User: How does this antibody Fv sit on its target, a DUF5808 domain-containing protein from an Acidimicrobiia bacterium?

Target: MRTTARTDKKSRSGNWKPLKILALGLVIAAVIKELRLPQEERTWHGALGGFVPYDFRMPTMDKVKHTFWDPEGSIIVDRVFGVGWTINLGAVVAKVRSLAG

Starting design: VH: DVQLQESGPSLVKPSQTLSLTCSVTGDLIELYAWSWIRKFPGNRLEYMGYVNVVGKAKYNPSLKSRISITRDTSKNQYYLDLNSVTTEDTATYYCANRNGDYWGQGTLVTVSA VL: DIVLTQSPATLSVTPGNSVSLSCRASQSIDENLHWYQQKSHESPRLLIKYASLLESGIPSRFRGRGRGTRFRLSINSVETEDFGMYFCQQTHDLIFTFGGGTKLEIK

Predicted structure:
């Protein structure tokens, strides 16, 4: 009976470990990809396998604003810094409000 | 991958309405904002307007009473209507997403009697 | 309207040399300036967003800089495939505008 309780506690704290390991692995893979390039060809942005975007450049303030809050923009956008995608909440809110009225 | 294709007439008479369709494949148009841009003879680009994710459009003030940009999410298409055309509306018309990363091939529309 | 003035109108260069193109805005647009390339019979191609952020797949010989009203696009060691038109675009105001373009041609 207590095995279930330990499994639940471990699952609660441990379920995020595979996701954190995957995320760290993607970051490491992107860094390694850049470091394998000659130093003069390193741009510190691109895509893993042509699919998962990454960007380790210093972001501009305008890119940050338009990534997180642009009601006129697209809903799915590349992350400002790091690997993968994020959601433009401004566009989601605009979409949800339009469905309500 | 997202692909855009313009379609419509290549010749329009003065005073008529120019109507173009942009067909989008590879993604759902309701998730993005979409633009119309034209290039005049002489290589001048003009941003005509866009339709946003909620279906509302914004227009270039120089065109405002003549232009309409709409979409049909069931057909995955969006449209340009430009009323009361003159020979000065002769241009290559492009559809593109608002971010500018995807463009159609463009279609030349000539306004001539 | 925000007016973007590009200079020079035409720039002749021998492949292998470097060039710089200018775009000036009639008012401050912060970093909301983007660069496009258009070759003959092709659609415009986005090179740089937000003044300095190179798009994926664009060669690193392209570099952008600037803020406010003065912006530049640099091309180190121009290649034959780089010839064509270059346009700047502002997205600071909701109806975007383009510059008049710079034609990059072989000397």
């Amino acid at each position: 009976m207590r095995t279930t309780a330990r499994t639940d506690k471990k699952s609660r704290s441990g379920n995020w470990k595979p996701l954190k390991i995957l995320a760290l692995g993607l970051v490491i893979a992107a860094v390694i990809k850049e470091l394998r390039l000659p130093q003069e060809e390193r741009t510190w942005h691109g895509a893993l396998g042509g699919f998962v975007p990454y960007d380790f450049r210093m972001p501009t303030m305008d890119k940050v604003k338009h990534t997180f809050w642009d009601p006129e923009g697209s809903i799915i956008v590349d992350r400002v810094f790091g690997v993968g995608w994020t959601i433009n909440l401004g566009a989601v809110v605009a979409k949800v409000r339009s469905l309500a009225g | 991958d997202v692909q855009l294709q313009e379609s419509g007439p290549s010749l329009v008479k003065p005073s008529q309405t120019l109507s173009l369709t942009c067909s989008v494949t590879g993604d759902l148009i309701e998730l993005y904002a979409w633009s119309w841009i034209r290039k005049f003879p002489g290589n001048r680009l003009e941003y005509m307007g866009y339709v946003n994710v909620v279906g509302k459009a914004k227009y270039n003030p120089s065109l405002k009473s003549r232009i309409s940009i709409t979409r049909d999410t069931s057909k995955n298409q969006y449209y340009l209507d430009l009323n009361s055309v003159t020979t000065e509306d002769t241009a290559t018309y492009y559809c593109a997403n608002r971010n500018g990363d995807y463009w159609g091939q463009g279609t030349l529309v000539t306004v001539s009697a | 309207d925000i007016v973007l003035t590009q200079s020079p109108a035409t720039l002749s260069v021998t492949p292998g040399n470097s060039v710089s193109l200018s775009c000036r805005a009639s008012q401050s647009i912060d970093e909301n300036l983007h660069w496009y390339q258009q070759k003959s019979h092709e659609s415009p191609r986005l090179l740089i967003k937000y003044a300095s952020l190179l798009e994926s797949g664009i060669p690193s010989r392209f570099r952008g800089r600037g803020r406010g009203t003065r912006f530049r696009l640099s091309i180190n060691s121009v290649e034959t495939e780089d010839f064509g038109m270059y346009f700047c675009q502002q997205t600071h105001d909701l109806i975007f505008t383009f510059g008049g373009g710079t034609k990059l041609e072989i000397k």

Advisor: All structures and binding changes here are computed predictions, with no measurement to confirm them. Numbering is sequential along each chain, including the heavy (HC) and light (LC) chains.

The HC holds a target loop: HC Tyr50 and Asn52 hydrogen-bond to its Glu72, HC Tyr32 rests on Ser74, and HC Arg98 forms a salt bridge with Asp70. HC Val54 lies against the target helix carrying Ala94, Lys95 and Ser98.

The LC covers another helix. LC Asn32 and the backbone of LC Glu31 hydrogen-bond to target Asp62, while LC Tyr50 lies across Asp62, Lys63 and His66. The backbone of LC Leu54 bonds to target His45 and Arg57.

User: What does LC T91I do?

Advisor: Predicted affinity rises sharply. In CDR-L3, threonine has no steady target contact, whereas isoleucine packs against target His66, probably offering the ring a better nonpolar surface. LC Leu94 also gains contact with target Glu72, while HC Arg98 loses Glu72 and its salt bridge to Asp70. This mutant becomes the parent, the design that new mutations build on.

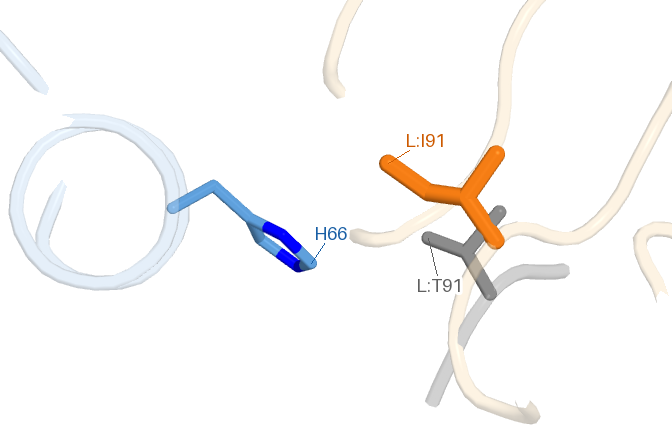
LC T91I beside target His66, with the old side chain gray, the new one orange and target residues blue. These views use one predicted model apiece and draw its polar contacts as dashes; the text counts only contacts that most of the models share.

User: What about LC L53Q?

Advisor: It scores level with the parent and is not kept. This CDR-L2 leucine packs against target Arg57 and Lys63. Glutamine keeps the Arg57 contact and adds a hydrogen bond there but loses Lys63, plausibly an even trade.

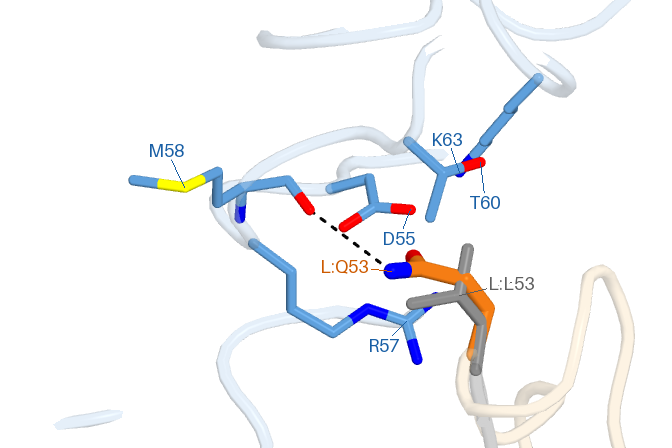
LC L53Q with target Asp55, Arg57, Met58, Thr60 and Lys63.

User: And HC A33L with LC Y50K?

Advisor: The mutant scores far below the parent, and no reliable pose emerges. HC Ala33 in CDR-H1 normally touches target Gly73 and bonds through its backbone to Ser74, so leucine may crowd that loop. Lysine removes the LC ring covering target Asp62, Lys63 and His66. Either could be responsible.

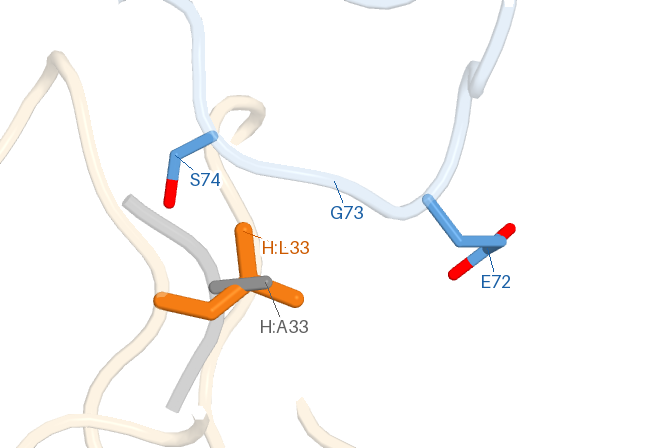
HC A33L with target Glu72, Gly73 and Ser74.

User: How does HC Y32N with LC L54I fare?

Advisor: The predicted effect is positive, and both mutations enter the parent. HC Tyr32 packs against target Ser74 and Ile76; the smaller asparagine gives up Ile76 but hydrogen-bonds to Ser74. LC Ile54 keeps leucine's backbone bonds to target His45 and Arg57.

Nearby, the HC Glu30 backbone gains a bond to target Lys95, HC Ala33 loses its bond to Ser74, and HC Val53 loses contact with Ser74 and Ile75. A polar partner may suit the serine, but neither mutation is tested alone.

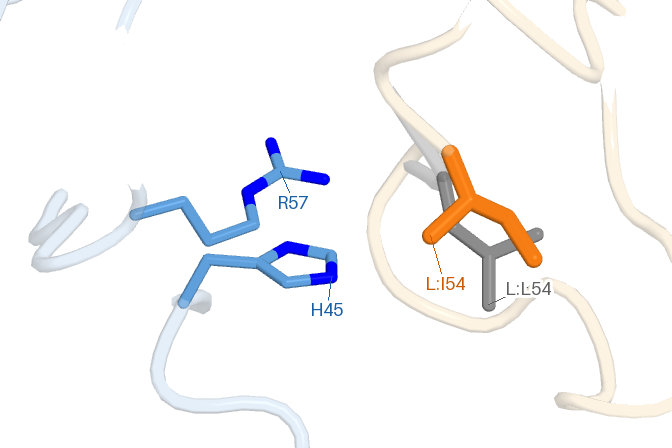
LC L54I with target His45 and Arg57.

User: What happens with HC Y50K and HC V54L, both in CDR-H2?

Advisor: Predicted affinity falls steeply, leaving no trustworthy pose. In the parent, HC Tyr50 packs and hydrogen-bonds against target Glu72, and HC Val54 fits against Ala94, Lys95 and Ser98. Lysine complements the glutamate's charge but may not replace the ring's shape, and leucine may be too long beside the helix.

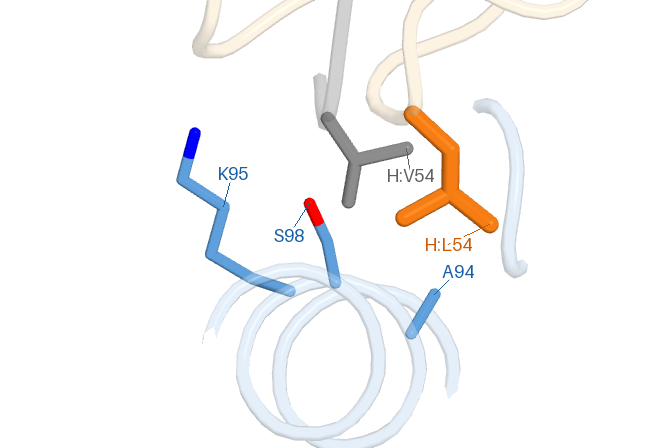
HC V54L with target Ala94, Lys95 and Ser98.

User: Suppose HC Y50N is paired with LC N32D?

Advisor: The predicted effect is strongly negative, and the binder's placement is uncertain. Asparagine may be too short to reach target Glu72 as tyrosine does. In CDR-L1, aspartate replaces an amide lying against target Asp62, which could bring two negative charges together. The two effects cannot be separated.

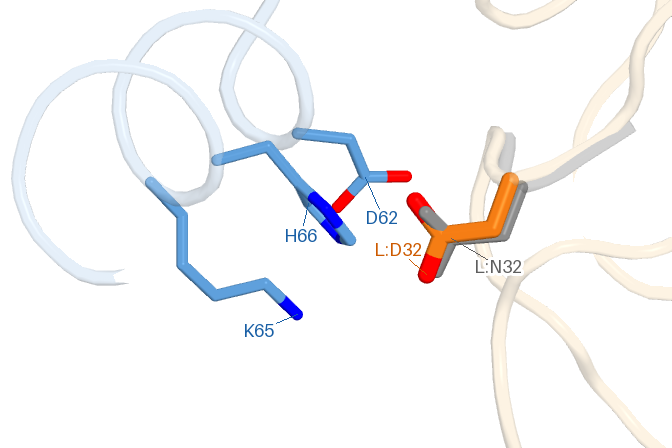
LC N32D with target Asp62, Lys65 and His66.

User: What comes of LC D30G with LC S56D?

Advisor: This mutant scores above the parent and replaces it. LC Asp30 sits near the like-charged target Asp62, while glycine only grazes it. At LC position 56, serine's hydrogen bond to target His45 gives way to aspartate packing against Gly46. Relief of repulsion is a plausible reason, though the gain belongs to the pair.

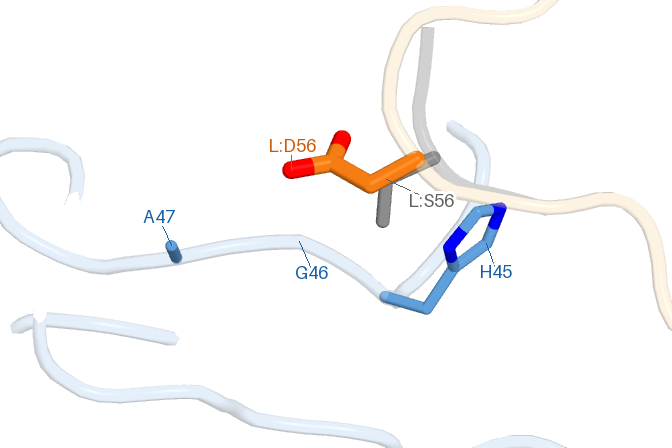
LC S56D with target His45, Gly46 and Ala47.

User: How about HC Y50H with LC S52Y?

Advisor: Predicted affinity holds steady, so the parent stays. Histidine keeps the hydrogen bond to target Glu72 but loses tyrosine's packing. In CDR-L2, Ser52 only brushes target Thr60, whereas tyrosine packs against it and bonds to the Met58 backbone. Meanwhile, LC Leu53 loses its Thr60 contact.

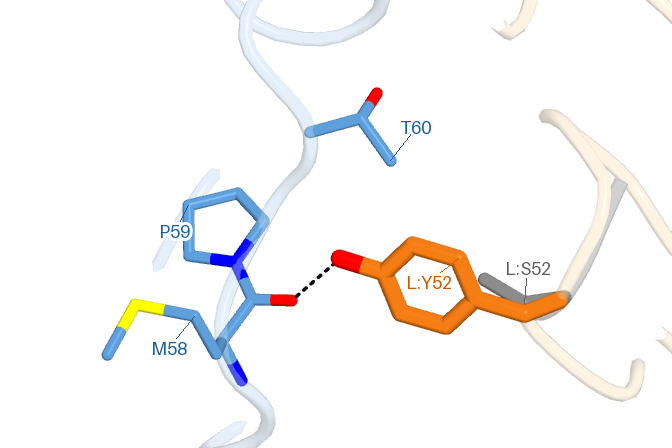
LC S52Y with target Met58, Pro59 and Thr60.

User: And LC S52Y with LC I95L?

Advisor: The predicted effect is neutral, and neither is adopted. LC Tyr52 again reaches target Met58 and Thr60 at the expense of LC Leu53. Neither isoleucine nor leucine at LC position 95 contacts the target steadily.

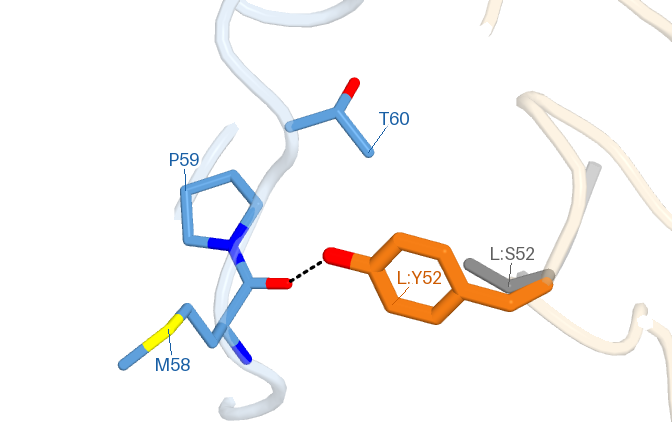
LC S52Y beside target Met58, Pro59 and Thr60.

User: What if LC S52Y accompanies LC H92Y?

Advisor: That scores about even with the parent, which is retained. LC Tyr52 makes the same exchange of contacts. LC position 92 in CDR-L3 has no lasting target contact as histidine or tyrosine, so the larger ring apparently adds little.

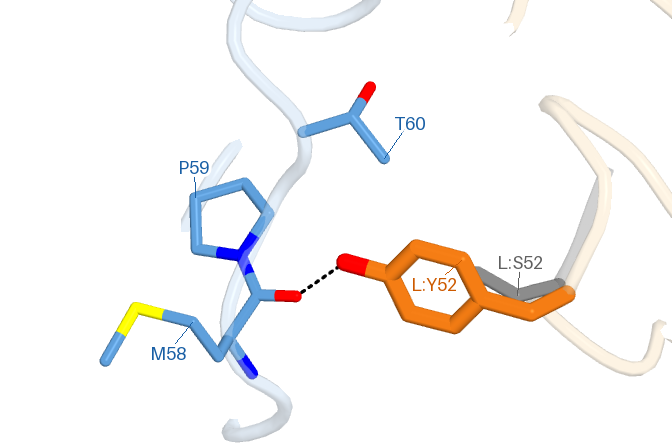
LC S52Y near target Met58, Pro59 and Thr60.

User: What does LC E55P do?

Advisor: Predicted affinity falls a long way. Both glutamate and proline hardly touch target His45, and LC Asp56 even gains hydrogen bonds to His45 and the Gly46 backbone. The contacts do not explain the loss. Proline restricts the backbone and lacks an amide hydrogen, so it might strain CDR-L2.

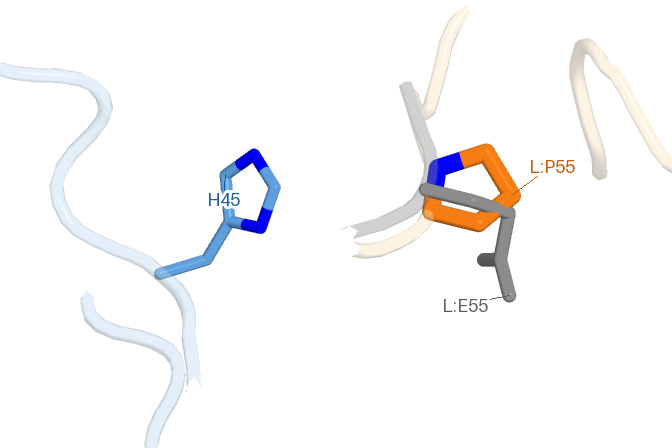
LC E55P with target His45.

User: And HC V53Q together with LC E31I?

Advisor: It scores far below the parent. Glutamine keeps valine's backbone bond to target Lys95, adds bonds to the Pro71 and Ala91 backbones, and packs against Ile75 and Ala91. Isoleucine packs against target Thr60 and Asp62 and removes a like charge, but the backbone bond from LC Glu31 to Asp62 disappears.

LC Asn32 also loses its bond and packing with Asp62, and LC Leu53 loses Thr60. The disruption around Asp62 may outweigh the new HC contacts, though either mutation could be costly.

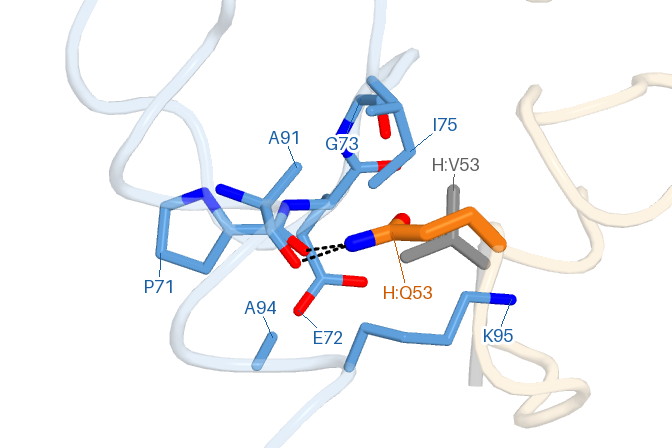
HC V53Q with target Pro71, Glu72, Ile75, Ala91 and Lys95.

User: How does HC A33L do alongside LC N32T?

Advisor: The predicted effect is heavily negative, with no dependable pose. HC Ala33 now only skims target Glu72 and Ser74, but that need not mean there is room for leucine. The shorter threonine may also miss the hydrogen bond that LC Asn32 makes to target Asp62.

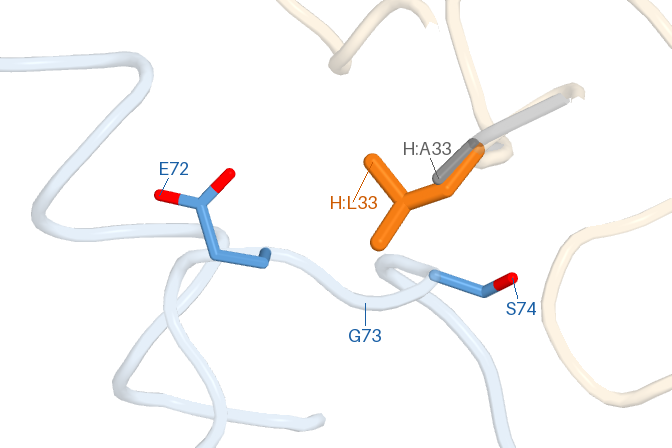
HC A33L, laid onto the parent's pose, with target Glu72, Gly73 and Ser74.

User: What about LC S52Y alone?

Advisor: Predicted affinity is essentially unchanged, and it is left out. Tyrosine bonds to the target Met58 backbone and packs against Thr60, and LC Ile91 regains contact with His66, but LC Leu53 again loses Thr60. Since this mutation is neutral alone, its earlier partners, including HC Y50H, are probably near neutral too.

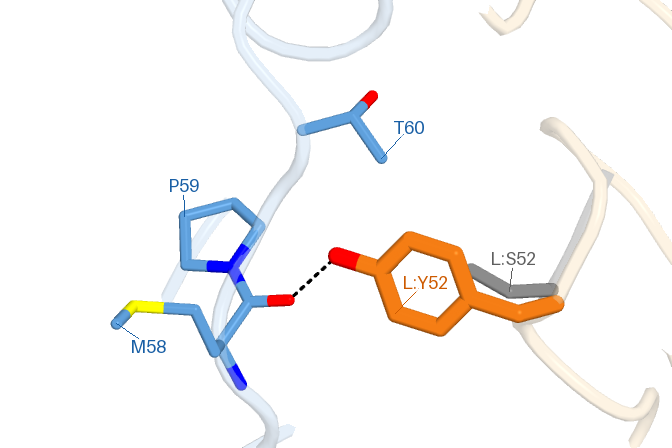
LC S52Y with target Met58, Pro59 and Thr60.

User: What happens with LC N32W and LC S52D?

Advisor: Predicted affinity falls markedly. Tryptophan packs against target Asp62 and His66 but lacks asparagine's hydrogen bond to Asp62, while aspartate loses serine's faint touch on Thr60.

LC Glu31 trades its backbone bond to Asp62 for a bond to Thr60, and LC Arg67 gains a salt bridge with Asp62. LC Tyr50 loses Asp62, and LC Leu53 loses Thr60. The bulky ring may disturb this patch, although it is not tested alone.

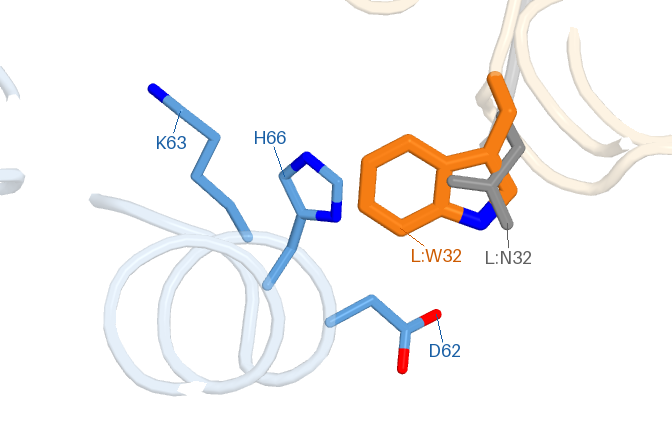
LC N32W with target Asp62, Lys63 and His66.

User: And HC A33F with LC E31M?

Advisor: The mutant scores far below the parent and yields no credible pose. Phenylalanine may crowd target Glu72 and Ser74, which alanine just brushes. Methionine replaces a glutamate that packs against target Thr60 and bonds through its backbone to Asp62. Either change might unsettle the fit.

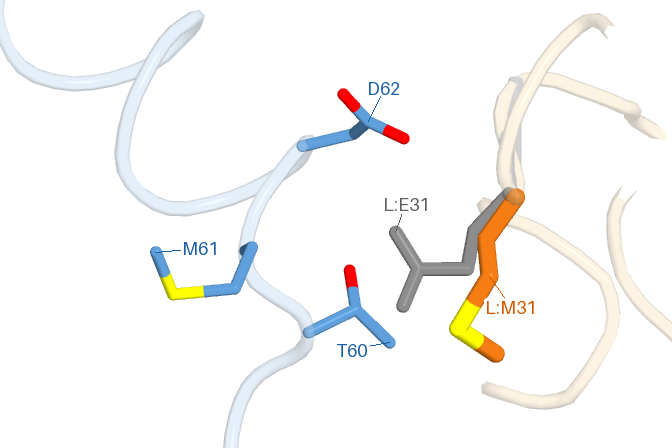
LC E31M, laid onto the parent's pose, with target Thr60, Met61 and Asp62.

User: Which design comes out best?

Advisor: The one carrying HC Y32N and LC D30G, L54I, S56D and T91I. Its predicted affinity is far above the starting design's, with moderate confidence in the modelled interface.

Final design: VH: DVQLQESGPSLVKPSQTLSLTCSVTGDLIELNAWSWIRKFPGNRLEYMGYVNVVGKAKYNPSLKSRISITRDTSKNQYYLDLNSVTTEDTATYYCANRNGDYWGQGTLVTVSA VL: DIVLTQSPATLSVTPGNSVSLSCRASQSIGENLHWYQQKSHESPRLLIKYASLIEDGIPSRFRGRGRGTRFRLSINSVETEDFGMYFCQQIHDLIFTFGGGTKLEIK

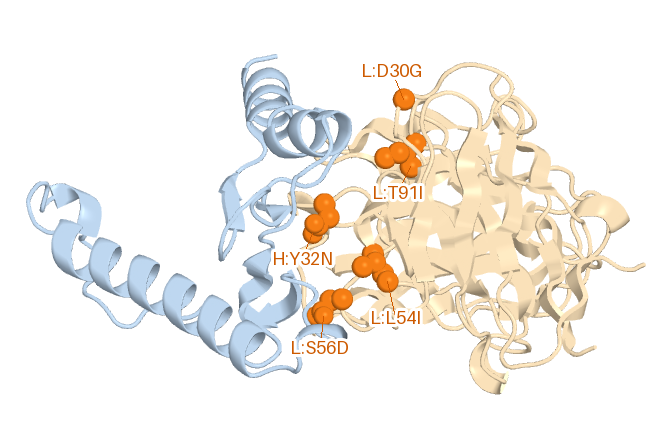
The whole final complex, with the target pale blue, the binder pale orange and side chains that differ from the start as orange spheres.

User: So what does this target want from a binder?

Advisor: The predictions favor surrounding target Glu72 with polar partners: a hydrogen-bonding ring at HC position 50, tyrosine or apparently histidine, plus HC Asn52 and a salt bridge from HC Lys58. Around target Asp62, they favor keeping LC Glu31, Asn32 and Tyr50. Backbone bonds hold target His45 and Arg57 through LC position 54, Ile75 through HC Leu31, and Lys95 through HC Glu30 and Val53, with compact HC Val54 alongside.

The clearest single predicted gain comes from a branched nonpolar residue at LC position 91, near target His66. HC Asn32 beside target Ser74 and LC Gly30 near Asp62 are favored only as parts of pairs. Extra hydrogen bonds from LC positions 52 and 53 bring no predicted benefit.

The predictions argue against proline at LC position 55. On evidence from paired mutations only, they also discourage bulk at HC position 33, lysine or asparagine at HC position 50, and replacing the LC residues that hydrogen-bond to target Asp62.